Interviewer: The target is an immunoglobulin V-set domain-containing protein from the carp *Cyprinus carpio carpio*, and the binder is an antibody Fv.

Target: MEGESVTLNTDVTEIHKHDDILWKYGAEKSLIAKINQETGNSSTYDVPDGRFRDRLKLDDQTGSLTITNITTQHAGLYEVKIAAAKLSSKTFILSVFQRGQCLE

Starting heavy and light chains: VH: EVQLQQSGAELVRPGALVKLSCKASGFSITDYDMHWVKQRPEQGLEWIGRIYAGSGSIIYDPKFQGKASITADTSSNTAYLQLSSLTSEDTAVYYCARALRLTTTGAMGYWGQGTSVTVSS VL: DIQMTQSPASLSVSVGETVTITCRASENINDYLAWYQQKQGKSPQLLVYAGDFLEDGVPSRFSGSGSGTQYSLKINSLQSEDFGNYYCQHAKAGEIMTFGGGTKLEIK

Modelled complex:
């Protein structure tokens, strides 16, 4: 729903020391988030129009991505890739709806 | 903090043997693959092989079997590359590198400064 | 052994342009591919691993893509410090880790 937060779950209970997480968005597969578990560093990234500025949060234990204050501009394809004992990926399709008289 | 310090330049004659060293600091070489890479003047990178000192496992590119011998000394935290029966084709810079992760991705995230070996008659 | 064919061998471009370098593997390498940058007289530096994971400290104008046998490194809005040599590599632990032939990126 527009204005809410949504969490895209990796379904991983715990990320291990040498695991890395990568989140990509859209048809251009833009990098929007990553985790380097060895150093404990995580980063989020925006796309050129600024739609993700201050709206992305990563869960340090699972690598799940939360998008806050969502709008219809955040709809689309999301992909997480996990580099662990082997490489794996998961794809999400986010749909965002406006509620009738809802403003902002 | 991760550093790989390689031994100094070598000028050697054909047929000789040379042993290059790569001293690691900031991590234990028993925990990561240690790689060796050759680069001839004005040419690209060639992977020689790697050692995982934790198990003693060594893998060579077939092109370097019989030429290269990779070893490690865990007490000094140092990896070694020995090159035998040197020819002019062995004139190159030799790099050591550490794997970025203890996972299957294999990429080499930390590199030594390189050791120049010149084989001249 | 897996053969890595990298193209182009050299490229002359201006600052601000977008560059794509390609790498073809002789068989499916399942995204086990790394990209390195080497500036004149320096050691190589890792840019991308596992196909599209960006190493810490590497600017986001660099991106990796591809799957199977075909991989690319893209540099958006080229900067003066990006000139140098680029190498792809089949990079999977426990296997022979072949490099591509390299791409020399020069200022026009």

Nobody has measured binding here: the structures and the effects of every substitution are computed by a structure prediction model. The first trial is heavy-chain T105V, in CDR-H3. What happens?

Designer: Predicted binding is essentially unchanged, so T105 stays. (Numbering runs straight along each chain.) T105 lies at the edge of the interface, lightly touching target A83 and L87, and V105 does the same. Elsewhere, light-chain L54 loses a backbone hydrogen bond to target K34, and light-chain D56 no longer rests against target N36. Valine is close to threonine in size, which may be why so little changes.

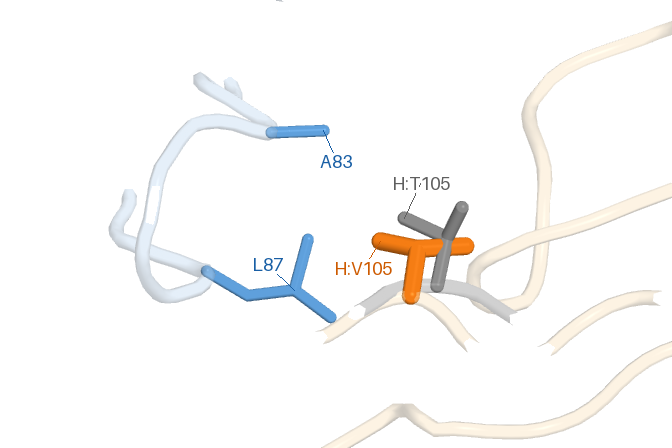
Heavy-chain T105V beside target A83 and L87, with the old side chain in gray, the new one in orange and the target's residues in blue. Only one of the repeated predictions is pictured each time, with dashes for its possible hydrogen bonds; a bond that most other predictions lack is treated as absent in the text.

Interviewer: Next is heavy-chain L102P, also in CDR-H3, where L102 sits against target H18.

Designer: This substitution is predicted to boost binding, and P102 joins the working design. P102 still sits against H18. Other contacts disappear: heavy-chain Y32 against H18, the heavy-chain R98 salt bridge with target E38, and the L54 backbone hydrogen bond to K34. The contact changes therefore don't explain the gain. Proline's stiffness may help hold the loop in a suitable shape, but that is an inference.

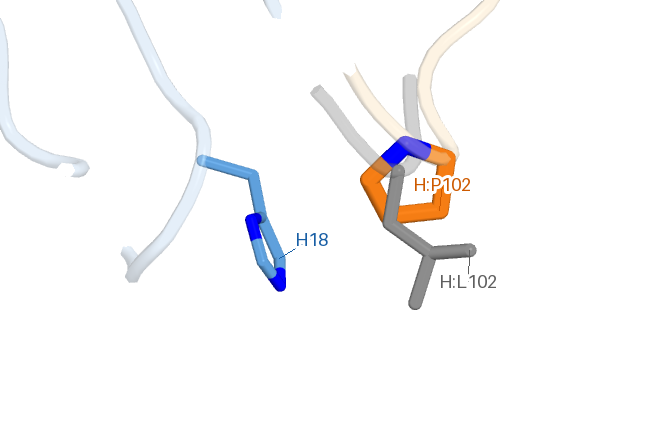
Heavy-chain L102P against target H18.

Interviewer: Now the light chain: F53W, in CDR-L2. One aromatic side chain replaces another.

Designer: It is predicted to destabilize the complex severely, so F53 stays. In the working design, F53 nestles among target D20, I21, L22, K81 and A83. W53 has no position the model can settle on with confidence. Tryptophan is larger, and the likely reading is that this site has no room for the extra bulk.

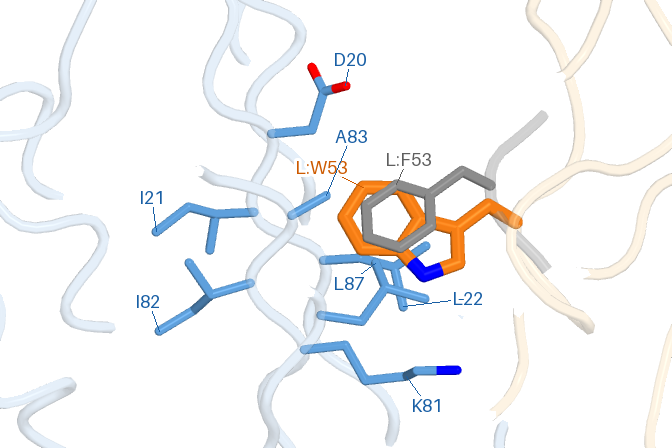
Light-chain F53W in the site lined by target D20, I21, L22, K81, I82, A83 and L87.

Interviewer: The next trial pairs heavy-chain R101Y with light-chain D31Y. What do the original residues do?

Designer: Predicted binding is much weaker with the pair, and neither substitution is kept. Heavy-chain R101 forms a salt bridge with target D20, hydrogen-bonds to N36 and lies against H18 and E38. Light-chain D31 pairs with target K81 through charge and contact. Neither new tyrosine is placed reliably. Each swap removes a charge that has an opposite partner on the target, which probably hurts, though the trial can't divide the blame.

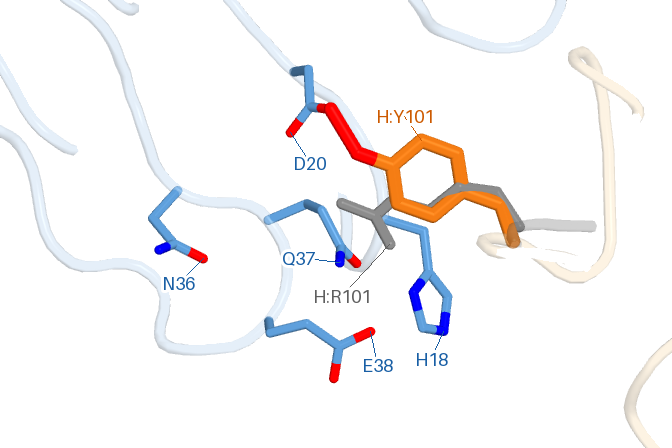
Heavy-chain R101Y near target H18, D20, N36, Q37 and E38.

Interviewer: Then another pair: heavy-chain T103I in CDR-H3 and light-chain Y49F in the framework.

Designer: Together they are predicted to diminish binding, so both are dropped. T103 rests on target A84, whereas I103 only grazes A85. Y49 both touches and hydrogen-bonds to target D20; F49 keeps the touch but, lacking the hydroxyl, not the bond. Light-chain Y32 also loses its side-chain hydrogen bond to the backbone of target L87, while L54 regains its backbone bond to K34. The lost polar contacts plausibly outweigh that gain, but the two substitutions can't be separated.

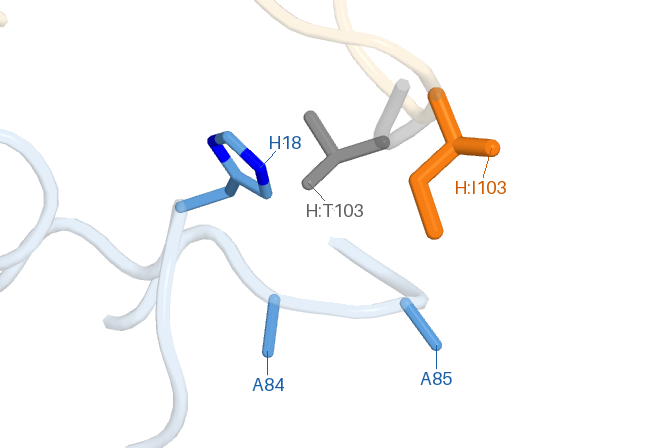
Heavy-chain T103I near target H18, A84 and A85.

Interviewer: Heavy-chain T105V returns, this time with light-chain N30D in CDR-L1.

Designer: The pair is predicted to stabilize the complex, and both substitutions enter the working design. Their own contacts hardly move: position 105 stays lightly on target A83, and position 30 lightly on L87. The visible gains lie elsewhere. Heavy-chain T103 now rests on target A85, T104 forms a backbone-to-backbone hydrogen bond with A85, and light-chain D56 reaches T39. How the pair produces these isn't clear. T105V alone was neutral, but that was before P102, so the credit stays shared.

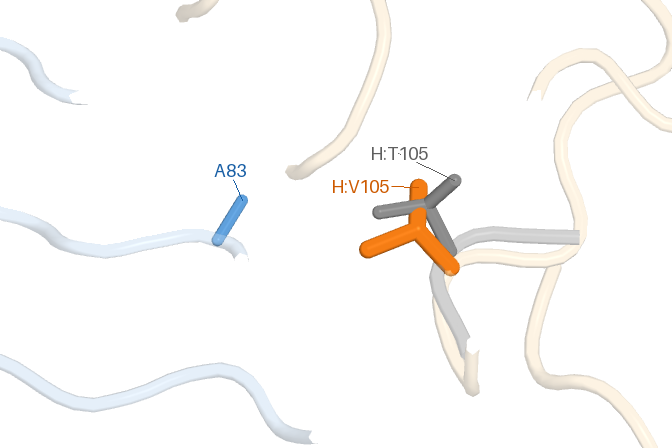
Heavy-chain T105V beside target A83.

Interviewer: What about light-chain Y32R together with D52G, in CDR-L1 and CDR-L2?

Designer: Predicted binding drops sharply, and the working design keeps Y32 and D52. Y32 lies against target L87 and hydrogen-bonds to its backbone, while D52 forms salt bridges with target K24 and K81. Neither replacement has a dependable position. Glycine has no side chain to answer those lysines, a likely part of the loss, but Y32R may contribute as well.

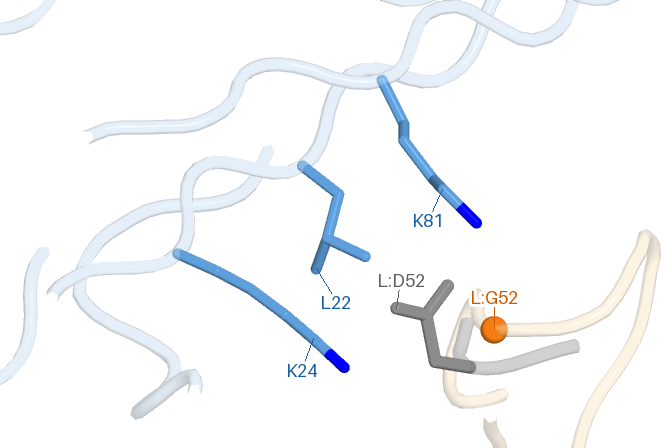
Light-chain D52G near target L22, K24 and K81.

Interviewer: The following trial changes D52 alone, to asparagine: light-chain D52N.

Designer: It is predicted to weaken binding, though not drastically, and D52 remains. N52 keeps a hydrogen bond to target K81 but loses the salt bridges with K24 and K81. Asparagine is nearly the same size without the negative charge, so the charge itself seems to matter between these lysines.

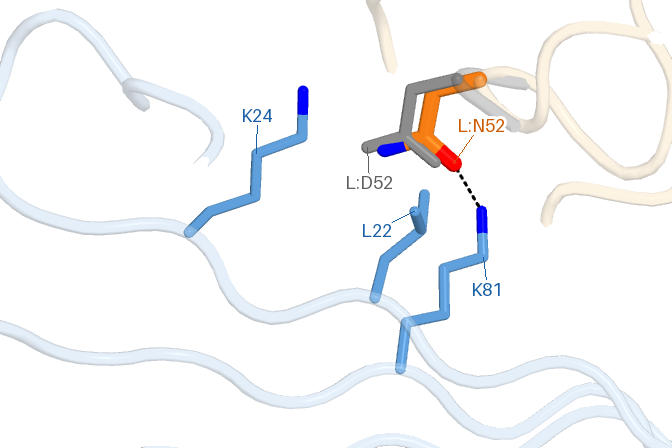
Light-chain D52N near target L22, K24 and K81.

Interviewer: Back to CDR-H3, with heavy-chain P102R.

Designer: The complex is predicted to be far less stable, so P102 stays. R102 still leans on target H18, and neighboring R101 even gains a salt bridge with E38 while giving up its packing there. Light-chain D56 loses its touch on T39. Those shifts are too mixed to explain so large a drop. One possibility is that a long, charged side chain simply suits this spot poorly.

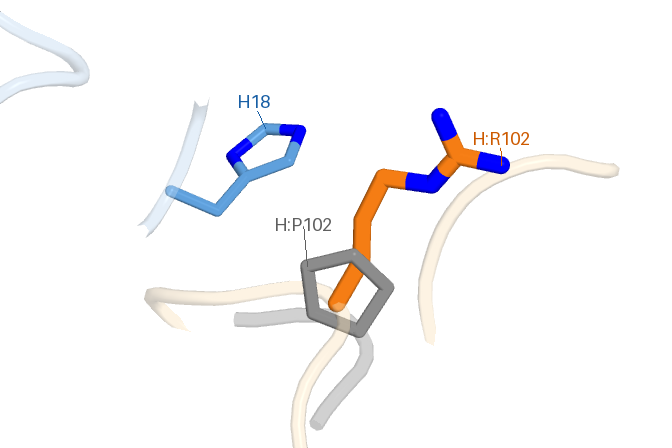
Heavy-chain P102R against target H18.

Interviewer: Next, heavy-chain T104I is combined with light-chain Y49L.

Designer: The combination is predicted to diminish binding greatly, and neither is carried forward. T104 hydrogen-bonds to the backbone of target A85 through both its backbone and its side chain; I104 loses both bonds and sits against K86. L49 only brushes D20, without Y49's hydrogen bond. T103 also lets go of A84 and A85, and light-chain Y32 loses its bond to the L87 backbone. R101 gains bonds to the H18 backbone and E38, and D52 now touches K24, yet the result is still poor. Both new side chains are purely hydrocarbon and can't replace the lost polar contacts, a probable cause that the pair shares.

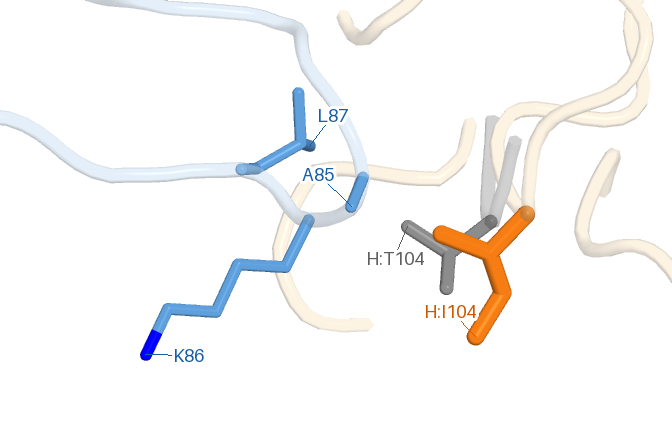
Heavy-chain T104I near target A85, K86 and L87.

Interviewer: Light-chain F53 comes up again, now as F53L.

Designer: Predicted binding is far weaker, and F53 is retained. L53 still meets target L22 and K81 but gives up D20, I21 and A83. Elsewhere D52 gains a backbone hydrogen bond to K24, while R101 loses its packing on E38, T103 its touch on A85, and D56 its bond to T39. Leucine is smaller and not aromatic, so it probably fills the site incompletely.

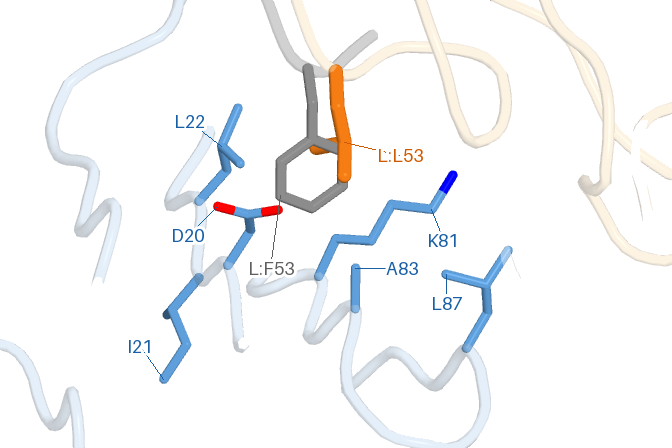
Light-chain F53L near target D20, I21, L22, K81, A83 and L87.

Interviewer: How does heavy-chain P102D with light-chain Y49F compare?

Designer: That pair is predicted to destabilize the complex badly; P102 and Y49 both stay. D102 makes only slight contact with target H18, where P102 sat firmly. F49 still rests on D20 but can't hydrogen-bond to it. R101 gains a salt bridge with E38, which evidently doesn't compensate. Losing contact at one site and a polar bond at the other may both count.

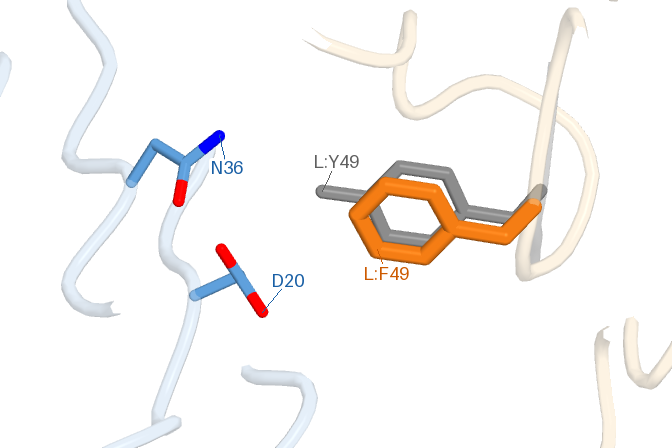
Light-chain Y49F near target D20 and N36.

Interviewer: Light-chain L54I, in CDR-L2, is a subtle substitution.

Designer: It makes no real difference to predicted binding, and L54 is left in place. Either side chain is only marginally in touch with target K34, though D52 gains some packing on K24. Leucine and isoleucine match in size and greasiness, which fits the flat result.

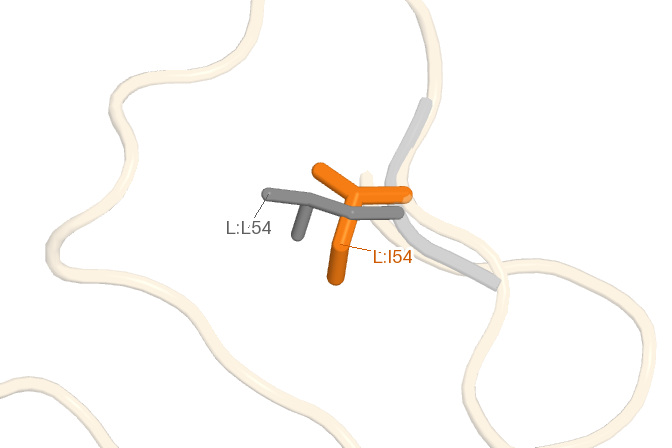
Light-chain L54I, with no target residue close enough to be drawn.

Interviewer: And heavy-chain R101N, tested by itself?

Designer: Binding is predicted to suffer heavily, so the working design keeps R101. N101 still sits against target H18, but the salt bridge with D20, the hydrogen bond to N36 and the packing on E38 all vanish. T103 also loses A85. Asparagine is shorter and uncharged, so it likely can't do arginine's job among these residues.

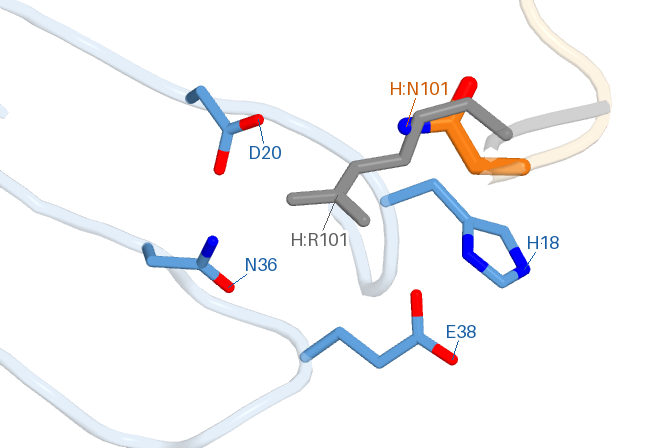
Heavy-chain R101N near target H18, D20, N36 and E38.

Interviewer: Light-chain E55V is next, at a CDR-L2 position with no steady target contact.

Designer: Predicted binding is stronger, and V55 enters the working design. V55 makes no steady contact either. The changes appear on the other chain: R101 gains a side-chain hydrogen bond to the backbone of target H18 and a salt bridge with E38, losing only its packing on E38. Nothing in the contacts shows how V55 would bring that about.

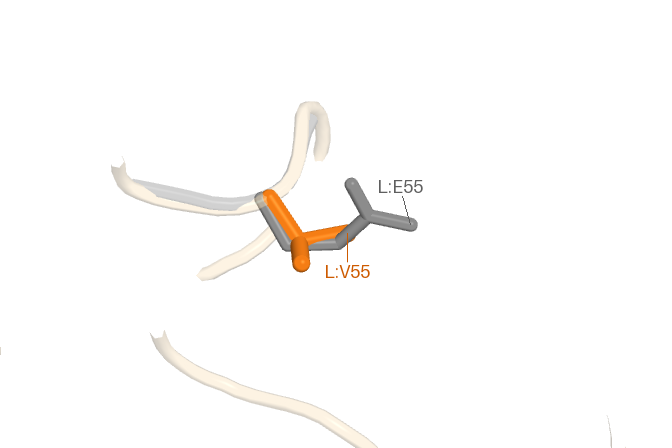
Light-chain E55V, with no target residue close enough to be drawn.

Interviewer: Light-chain D52 is then changed to tyrosine: D52Y.

Designer: Predicted binding falls steeply, and D52 stays. Y52 lies against target K81 but has no negative charge, so the salt bridges with K24 and K81 go. In CDR-H3, T103 loses its contact with A85, and T104 loses its backbone bond to A85 and its packing on K86. Contact with a lysine seems a poor substitute for an opposite charge.

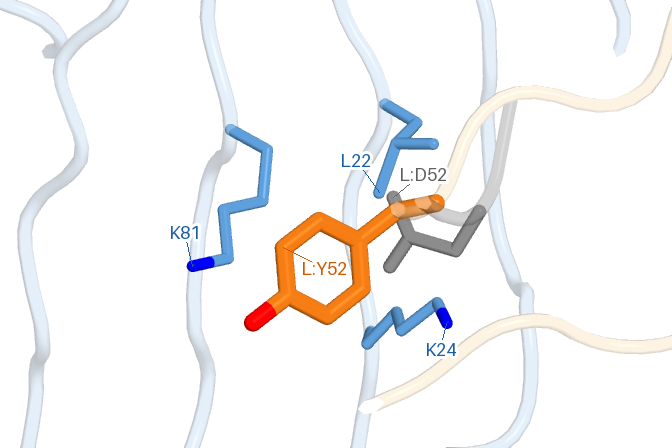
Light-chain D52Y near target L22, K24 and K81.

Interviewer: Light-chain Y49H leaves the rest of the working design alone. What does it do?

Designer: It is predicted to destabilize the complex strongly, and Y49 is kept. H49 barely reaches target D20, losing both the hydrogen bond and the packing. Histidine is a smaller ring, which may leave it short of its partner.

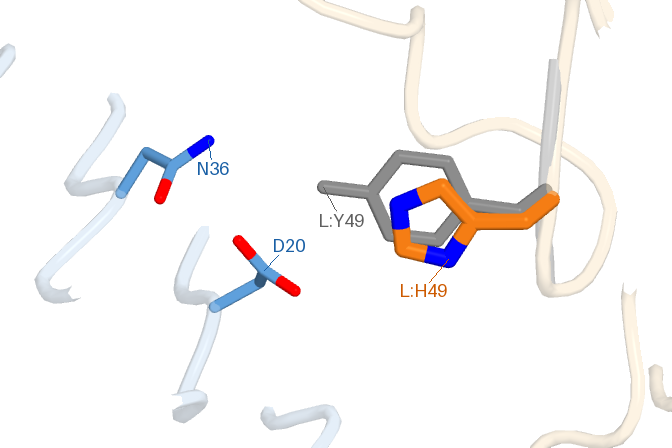
Light-chain Y49H near target D20 and N36.

Interviewer: Where does that leave the design?

Designer: The overall best is the working design with heavy-chain L102P and T105V and light-chain N30D and E55V. Its predicted binding is far stronger than the starting design's.

Final heavy and light chains: VH: EVQLQQSGAELVRPGALVKLSCKASGFSITDYDMHWVKQRPEQGLEWIGRIYAGSGSIIYDPKFQGKASITADTSSNTAYLQLSSLTSEDTAVYYCARALRPTTVGAMGYWGQGTSVTVSS VL: DIQMTQSPASLSVSVGETVTITCRASENIDDYLAWYQQKQGKSPQLLVYAGDFLVDGVPSRFSGSGSGTQYSLKINSLQSEDFGNYYCQHAKAGEIMTFGGGTKLEIK

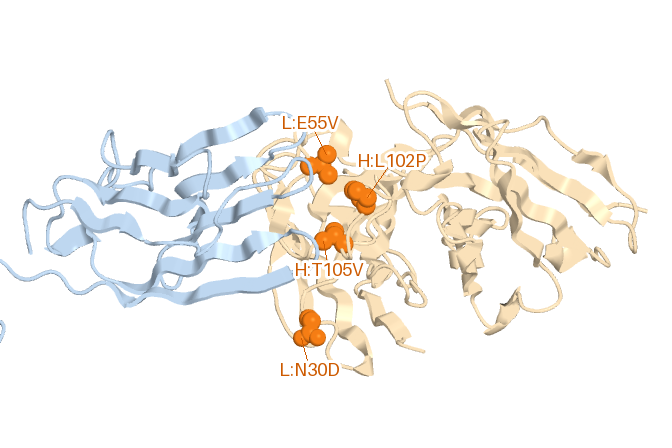
The whole final complex, with the target in pale blue, the binder in pale orange and the changed side chains as orange spheres.

Interviewer: So what does this target want from a binder?

Designer: The predictions favor matching its charges and filling its greasy site exactly. Heavy-chain R101 should stay long and positive, to serve target D20 and E38 along with H18 and N36. Light-chain D52 should stay negative between K24 and K81: even the close mimic asparagine costs binding. D31 appears to play a similar role at K81, though it is tested only in a pair.

Light-chain F53 favors phenylalanine itself, since both the larger tryptophan and the smaller leucine fail badly. Y49 wants an aromatic ring with a hydroxyl for D20. Histidine alone shows the cost of losing it; phenylalanine and leucine agree, but only in pairs.

At heavy-chain 102, against H18, proline is favored over leucine and clearly over arginine; aspartate looks poor too, though only alongside Y49F. Small, polar threonines at 103 and 104 seem to suit A84 and A85, and tyrosine at light-chain 32 seems to suit L87, but again the evidence comes from pairs.

Avoid removing charges that have partners, or trading hydrogen-bonding side chains for greasy ones. Heavy-chain 105 and light-chain 54 look more forgiving. And E55V is a reminder that a position without target contact can still matter, for reasons the contacts don't reveal.